Mutating a minibinder against a TetR/AcrR family ligand-binding domain

A surface that mixes hydrocarbon with charge poses a double problem: a binder must cover the greasy patches closely without stranding the polar groups between them. Such a site, built mostly of helices, lay on the C-terminal ligand-binding domain of a TetR/AcrR family transcriptional regulator from an unclassified Nostoc. All structures and binding effects described here were computed, and none was measured.

The target sequence was MMHGVVYLVTNPDNPSSCLVAQSLLACADPDDPLHQELVERRAADELAIRDRFERAVSEGDLPPDADPTALARFVLTVNFGLSGQAASGASRTELLQVVQTALKACPILD

The 72-residue starting minibinder was SSSDVVGILNFITKYFIKQGKKISDFKKLVELVAENPEADFEELVKKLKKLFKKLDLDPKEFEKLLKEHFNN

Modelled complex:
């Protein structure tokens, strides 16, 4: 468990939000400066996704009752889960079944 | 492999944030990956590049990010 956190932290050129999420699941000490940096990076990724969905609402690409914050959290949570499932040995087919379910859960993205 | 799929989906999300025109384009890119569970990495990249051109998205940025990700 802790080994995954070390690898993700010691590779500062890896900007993957899925890898950051996986590191946060593995890092147990919230007072560790590494944990605090990962929290900040995850928050930045969430805000970037949220901002993109907010633009879509303002442009009329999404309906005005869409919730960009909730959509951003959903996308990021699914990416977190896919990373964790892959690390646990889930097959490509199993991961893509999750993706298909996620697509059905958000028809607003049609 | 499973990590290749996660990597591709992550790049699609990053590309969409920076370069996406429509939310429906993001969904179409993700659907392409999900509909091809048997495609290897090279086949998925070819299909994604073709879809990028169809959607009037610049594939050069995608190719650059893809090379950086999978050259490690």
């Amino acid at each position: 468990m802790m080994h995954g956190v070390v690898y993700l932290v010691t590779n500062p050129d890896n900007p993957s939000s899925c890898l950051v999420a996986q590191s946060l699941l593995a890092c147990a000490d919230p007072d560790d400066p590494l944990h605090q940096e990962l929290v900040e990076r995850r928050a930045a990724d969430e805000l970037a996704i949220r901002d993109r969905f907010e633009r879509a609402v303002s442009e009329g690409d999404l309906p005005p009752d869409a919730d960009p914050t909730a959509l951003a959290r959903f996308v990021l949570t699914v990416n977190f889960g896919l990373s964790g499932q892959a690390a646990s040995g889930a097959s490509r087919t199993e991961l893509l079944q999750v993706v298909q379910t996620a697509l059905k859960a958000c028809p607003i993205l049609d | 492999s499973s990590s290749d799929v996660v990597g591709i989906l992550n790049f699609i999300t990053k590309y969409f944030i920076k370069q996406g025109k429509k939310i429906s384009d993001f969904k179409k890119l993700v659907e392409l990956v999900a509909e091809n569970p048997e495609a290897d990495f090279e086949e998925l990249v070819k299909k994604l590049k073709k879809l990028f051109k169809k959607l009037d998205l610049d594939p050069k940025e995608f190719e650059k990010l893809l090379k950086e990700h999978f050259n490690n």

Each variant was compared with the parent, meaning the best design up to that point. Mutations always refer to the binder.

The first variant was G7T+I17V, both in helix 1. G7 had no lasting contact with the target, while I17 rested against the target's A48 and I49. The predicted effect was positive, and this variant became the parent. V17 kept both partners with one carbon fewer, and T7 stayed clear of the target. Valine may have fitted the patch more neatly, or replacing glycine may have steadied the helix.

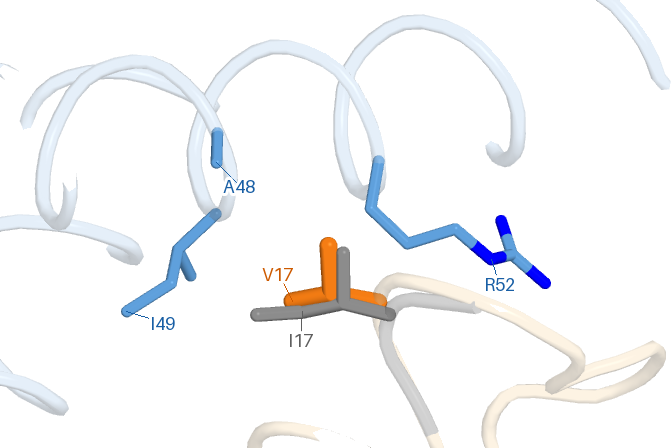
I17V near the target's A48, I49 and R52, with the old side chain gray, the new one orange and target residues blue. Each close-up shows one of several predicted models, with close polar atoms joined by dashes; the text goes by what most predictions agree on, which may be fewer bonds.

In L9I+K22H, the helix 1 residue L9 had only grazed the target's L82 and V99, and the loop residue K22 had grazed its R52 and D61. The pair was predicted to be harmless but no help, so the parent stayed. I9 settled against the target's L82 and H22 remained peripheral. Closer contact did not by itself bring a predicted gain.

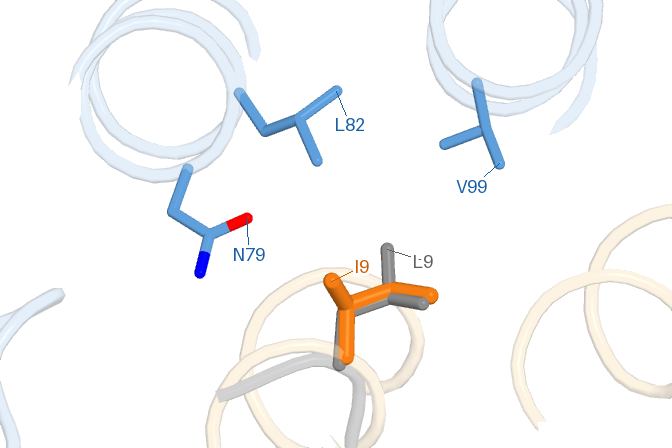
L9I beside the target's N79, L82 and V99.

K14H+V17R+S24A changed residues that had touched the target's P15, its A48 and I49, and, faintly, its L109 and D110, respectively. The predicted effect was strongly negative, and the variant was dropped. H14 lost its contact, A24 stayed marginal and R17 still lay on the same patch. A long, charged arginine plausibly suited that nonpolar spot less well than valine or isoleucine.

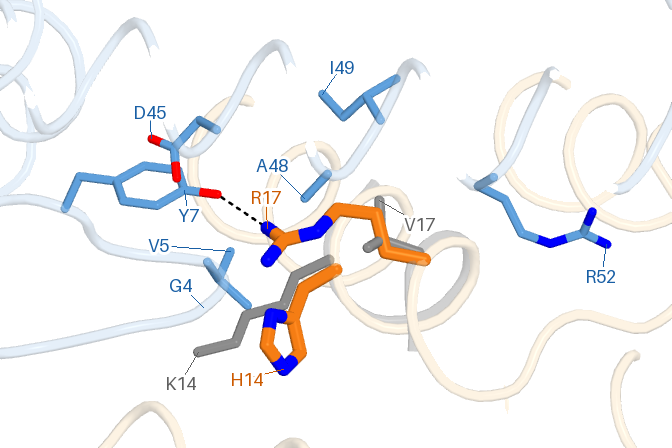
V17R and K14H, with target residues including D45, A48, I49 and R52.

Next came F16Y+I23V+A39S. F16 had leaned on the target's R52 and F53. I23, in helix 2, had nestled among its F53, A56, D61, L62 and L109, with a backbone hydrogen bond to D61, and the backbone of A39 had bonded to its R92. The combination was predicted to be helpful and became the parent. Y16 and S39 preserved the earlier contacts. V23 kept the bond and the target's D61, L62 and L109, while the binder's K27 gained contact with L109. A smaller residue at 23 may have let helix 2 seat better, though no mutation was isolated.

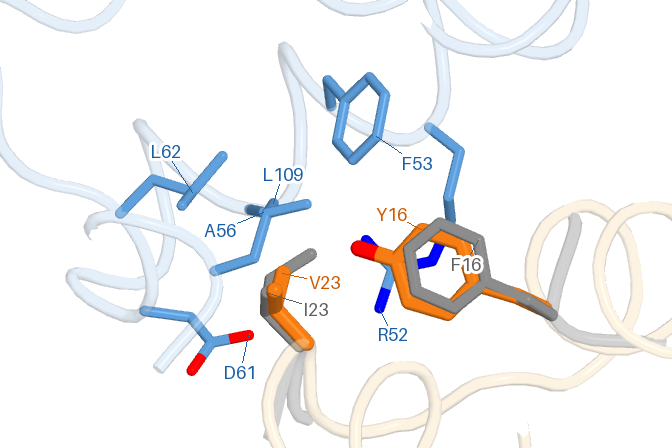
I23V and F16Y among the target's R52, F53, A56, D61, L62 and L109.

S24L+S39W replaced one serine that brushed the target's L109 and D110 and another whose backbone bonded to its R92. Predicted binding suffered badly, and the parent was retained. W39 kept the backbone bond, but L24 lost touch with the target and the whole binder shifted. The added bulk may have been incompatible with the earlier seating.

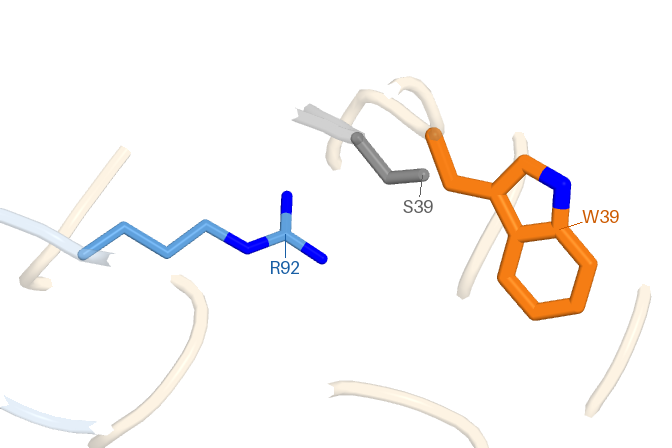
S39W next to the target's R92.

In T7S+K22D+H69F, neither T7 nor the helix 4 residue H69 had a stable target contact, and K22 only skimmed the target's D61. This set was predicted to be very harmful and was discarded. It could not be placed on the target with confidence, so its contacts were unknown. An aspartate near the target's D61 could have been repelled, but that was conjecture.

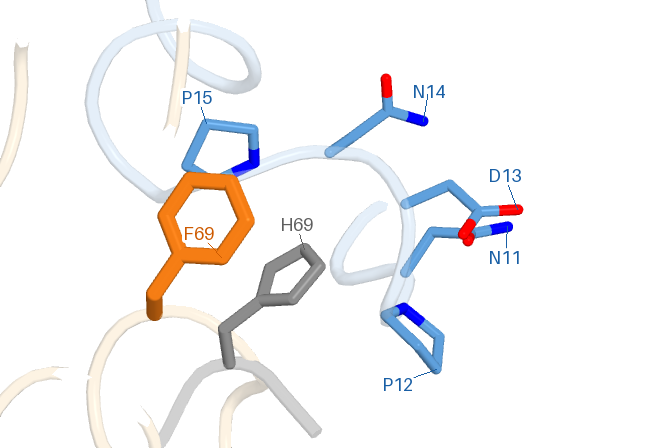
H69F near the target's N11 to P15, with the variant laid onto the earlier design's pose.

D4Y+V33I+A34R altered D4, which had no regular partner, along with V33 and A34 in helix 2, which grazed the target's L96 and touched its Q100, respectively. The predicted effect was sharply negative, and the parent stood. Again no reliable binding arrangement emerged. Larger neighbours at 33 and 34 might have crowded the target helix, although D4Y could not be excluded.

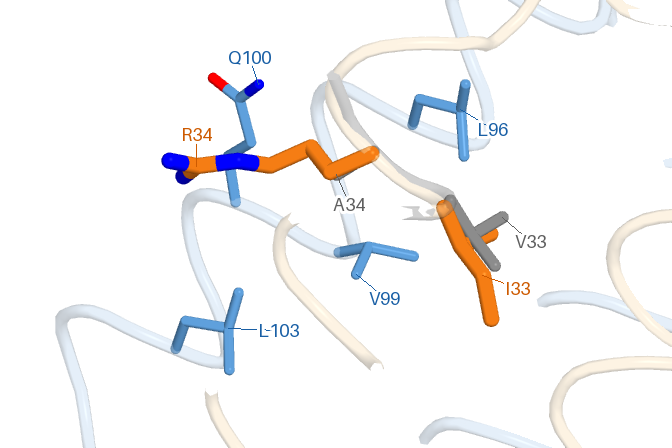
A34R and V33I by the target's L96, V99, Q100 and L103, with the variant laid onto the earlier design's pose.

The next variant was S2V+K14M+F70I. S2 had hydrogen-bonded to the backbone of the target's A90 and touched its S91, K14 now sat near the like-charged target R41, and F70 had no persistent contact. The predicted effect was neutral, leaving the parent in place. V2 gave up the bond but met the target's A86, S91 and L95, while M14 and I70 engaged nothing. Nonpolar contact may have roughly repaid the lost bond, and removing the like charge brought no evident benefit.

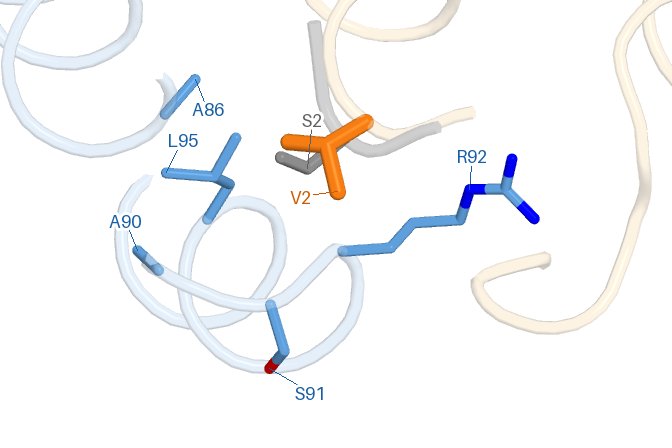
S2V among the target's A86, A90, S91, R92 and L95.

I8L+Q19V+E68Y changed two residues in helix 1 and one in helix 4, none of which consistently touched the target. The mutations were predicted to be helpful together, and the variant became the parent. The new side chains also stayed off the target. Elsewhere, the binder's K27 gained contact with the target's L103, and the binder's T13 lost a hydrogen bond to the target's N79. These contacts did not explain the gain, which may have arisen within the binder's fold.

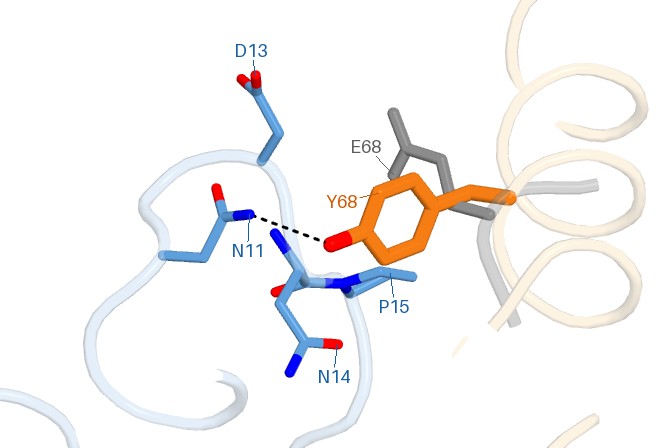
E68Y near the target's N11, D13, N14 and P15.

In Y16F+G20E+A34V, Y16 had rested on the target's R52 and F53, and the backbone of the loop residue G20 had bonded to that arginine. A34 had touched the target's V99 and Q100, with a backbone bond to Q100. The predicted effect was negative, so the parent was kept. F16 held its partners and added a backbone bond to the target's R52. E20 lost its own bond and approached the target's acidic E59, while V34 retained only the target's V99. Charge repulsion or the loss of a flexible glycine could have contributed.

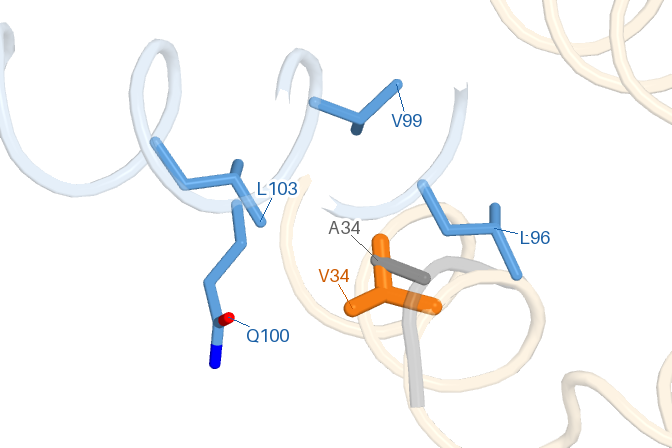
A34V facing the target's L96, V99, Q100 and L103.

G20E+E31Q+F41I paired the same loop mutation with changes at E31, which lay against the target's L103, and F41, which brushed its R92 from helix 3. The variant was predicted to be severely harmful and was set aside. Q31 and I41 kept similar contacts. E20 formed a salt bridge with the target's R55 but remained near its E59 and lacked the glycine's bond. Shrinking F41 may also have loosened the binder's core.

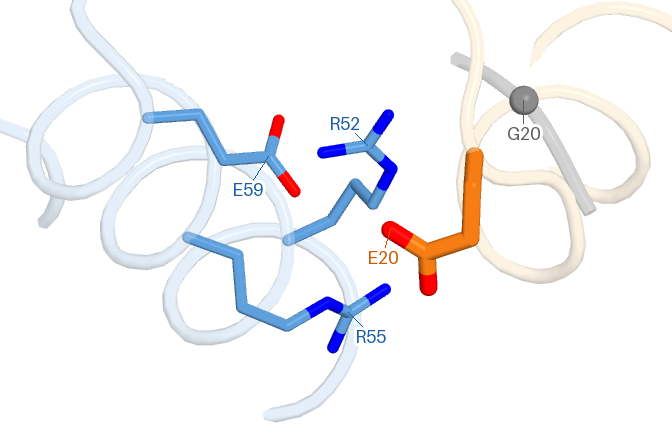
G20E near the target's R52, R55 and E59, with the old binder laid onto the new pose.

N10G+G20E+S39A involved three hydrogen-bonding residues: N10 with the target's N79, and the backbones of G20 and S39 with its R52 and R92. A large negative effect was predicted, and the parent remained. A39 kept its bond, E20 again sat by the target's R55 and E59, and G10 only skimmed the target's S17 and N79. Glycine at 10 removed a polar anchor and probably weakened helix 1.

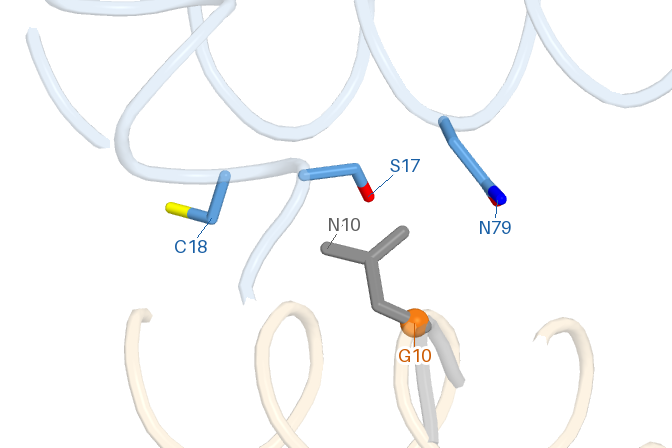
N10G beside the target's S17, C18 and N79.

G20E+E31Q+A34V recombined earlier mutations, at residues that had engaged the target's R52, its L103, and its V99 and Q100, respectively. This too was predicted to be highly harmful and was not kept. E20 behaved as before, and V34 touched both partners without the backbone bond. Q31 drew back from the target's L103, and the binder's K27 lost it altogether. A looser hold by helix 2 may have compounded the loop change.

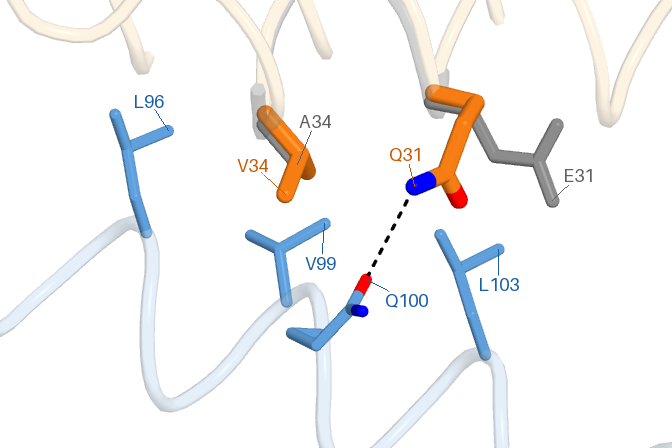
A34V and E31Q along the target's L96, V99, Q100 and L103.

In K22Y+V23L+V30Y, K22 had grazed the target's D61, V23 had sat among its F53, D61, L62 and L109, and V30 had touched its L103. The predicted effect was heavily negative, and the parent was unchanged. Y22 stayed peripheral, and L23 kept its backbone bond but lay against only the target's L62. Y30 reached the target's V99 and hydrogen-bonded to its N79, yet the binder's K27, Y30 and E31 all lacked contact with the target's L103. The larger side chains probably displaced helix 2.

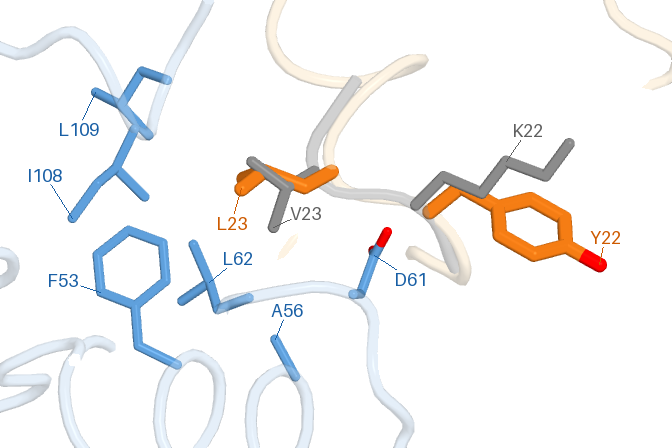
V23L and K22Y near the target's F53, A56, D61, L62, I108 and L109.

E31K+A34Q+Y68R replaced E31 on the target's L103, A34 on its V99 and Q100, and the unengaged Y68. The set was predicted to be harmless, with no gain to justify a new parent. K31 kept its contact, Q34 extended to the target's L103 but lost the backbone bond, and R68 formed a salt bridge with the target's D13. The charge reversal suggested that position 31 contributed mainly through its hydrocarbon stem.

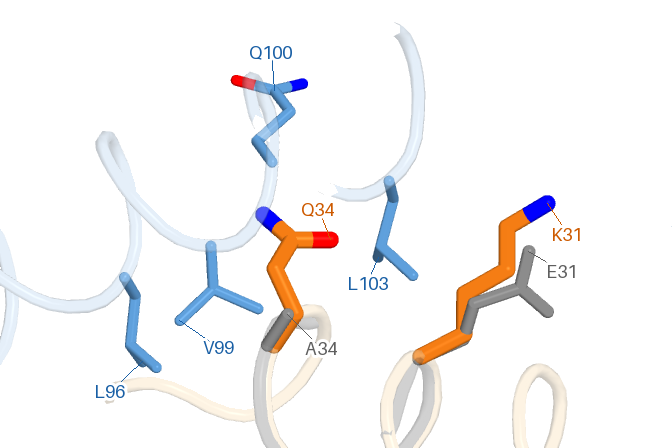
A34Q and E31K by the target's L96, V99, Q100 and L103.

T13V+V23F+D40E changed T13, which touched the target's I49, V23 in its mostly nonpolar pocket, and the loop residue D40, which skimmed the target's R92. The predicted effect was negative, and the variant was dropped. V13 added the target's V75, F23 reached its I108, and E40 made a salt bridge with its R92. However, the binder's K27 lost its salt bridge to the target's D110, and both K27 and E31 left the target's L103. Bulk at 23 may again have pushed helix 2 aside.

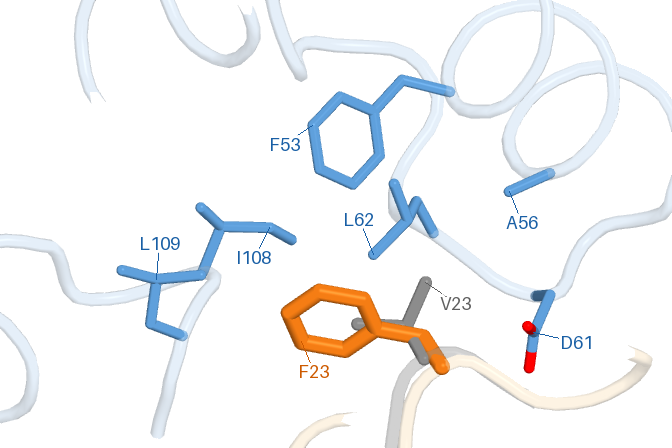
V23F among the target's F53, A56, D61, L62, I108 and L109.

Y16F+G20E revisited the ring on the target's R52 and F53 and the glycine bonded to that arginine. The pair was predicted to be harmful, so the parent stayed. F16 kept its partners and gained a backbone bond, while E20 traded its bond for a position by the target's R55 and E59. A34V was therefore unnecessary for a loss. Every variant containing G20E fared worse, which implicated it, although it was never tested alone.

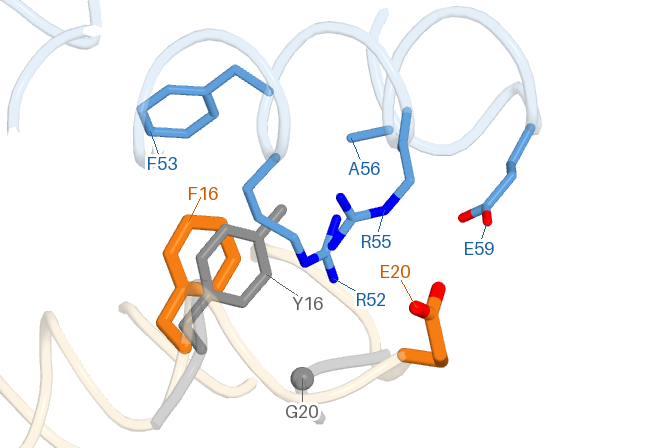
Y16F and G20E beside the target's R52, F53, R55, A56 and E59.

The best design carried G7T+I8L+F16Y+I17V+Q19V+I23V+A39S+E68Y. It had a confidently modelled interface and was predicted to bind far better than the start.

Its sequence was SSSDVVTLLNFITKYYVKVGKKVSDFKKLVELVAENPESDFEELVKKLKKLFKKLDLDPKEFEKLLKYHFNN

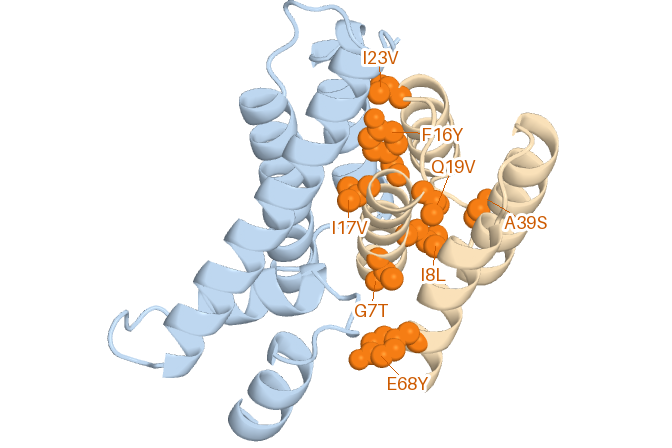
The final complex, with the target pale blue, the binder pale orange and side chains that differ from the start as orange spheres.

The predictions favored compact nonpolar side chains on the target's greasy patches: valine at binder position 17 on A48 and I49, at 23 among F53, L62 and L109, and at 30 on L103. The binder's V5 and V6 covered the target's L96 and L82, and an aromatic ring at 16, preferably tyrosine, lay on the target's R52 and F53.

On the polar side, the favored design kept the binder's N10 bonded to the target's N79 and the binder's K27 paired with the target's D110. Backbone bonds ran from binder positions 20 and 21 to the target's R52, from 23 to its D61 and from a small residue at 39 to its R92. Positions 2, 31 and 34 tolerated some change. With the caution that mutations always came in groups, the predictions argued against glutamate at 20, arginine at 17 and extra bulk at 23, 30 or 39, and against counting a new salt bridge as a gain when established contacts were lost.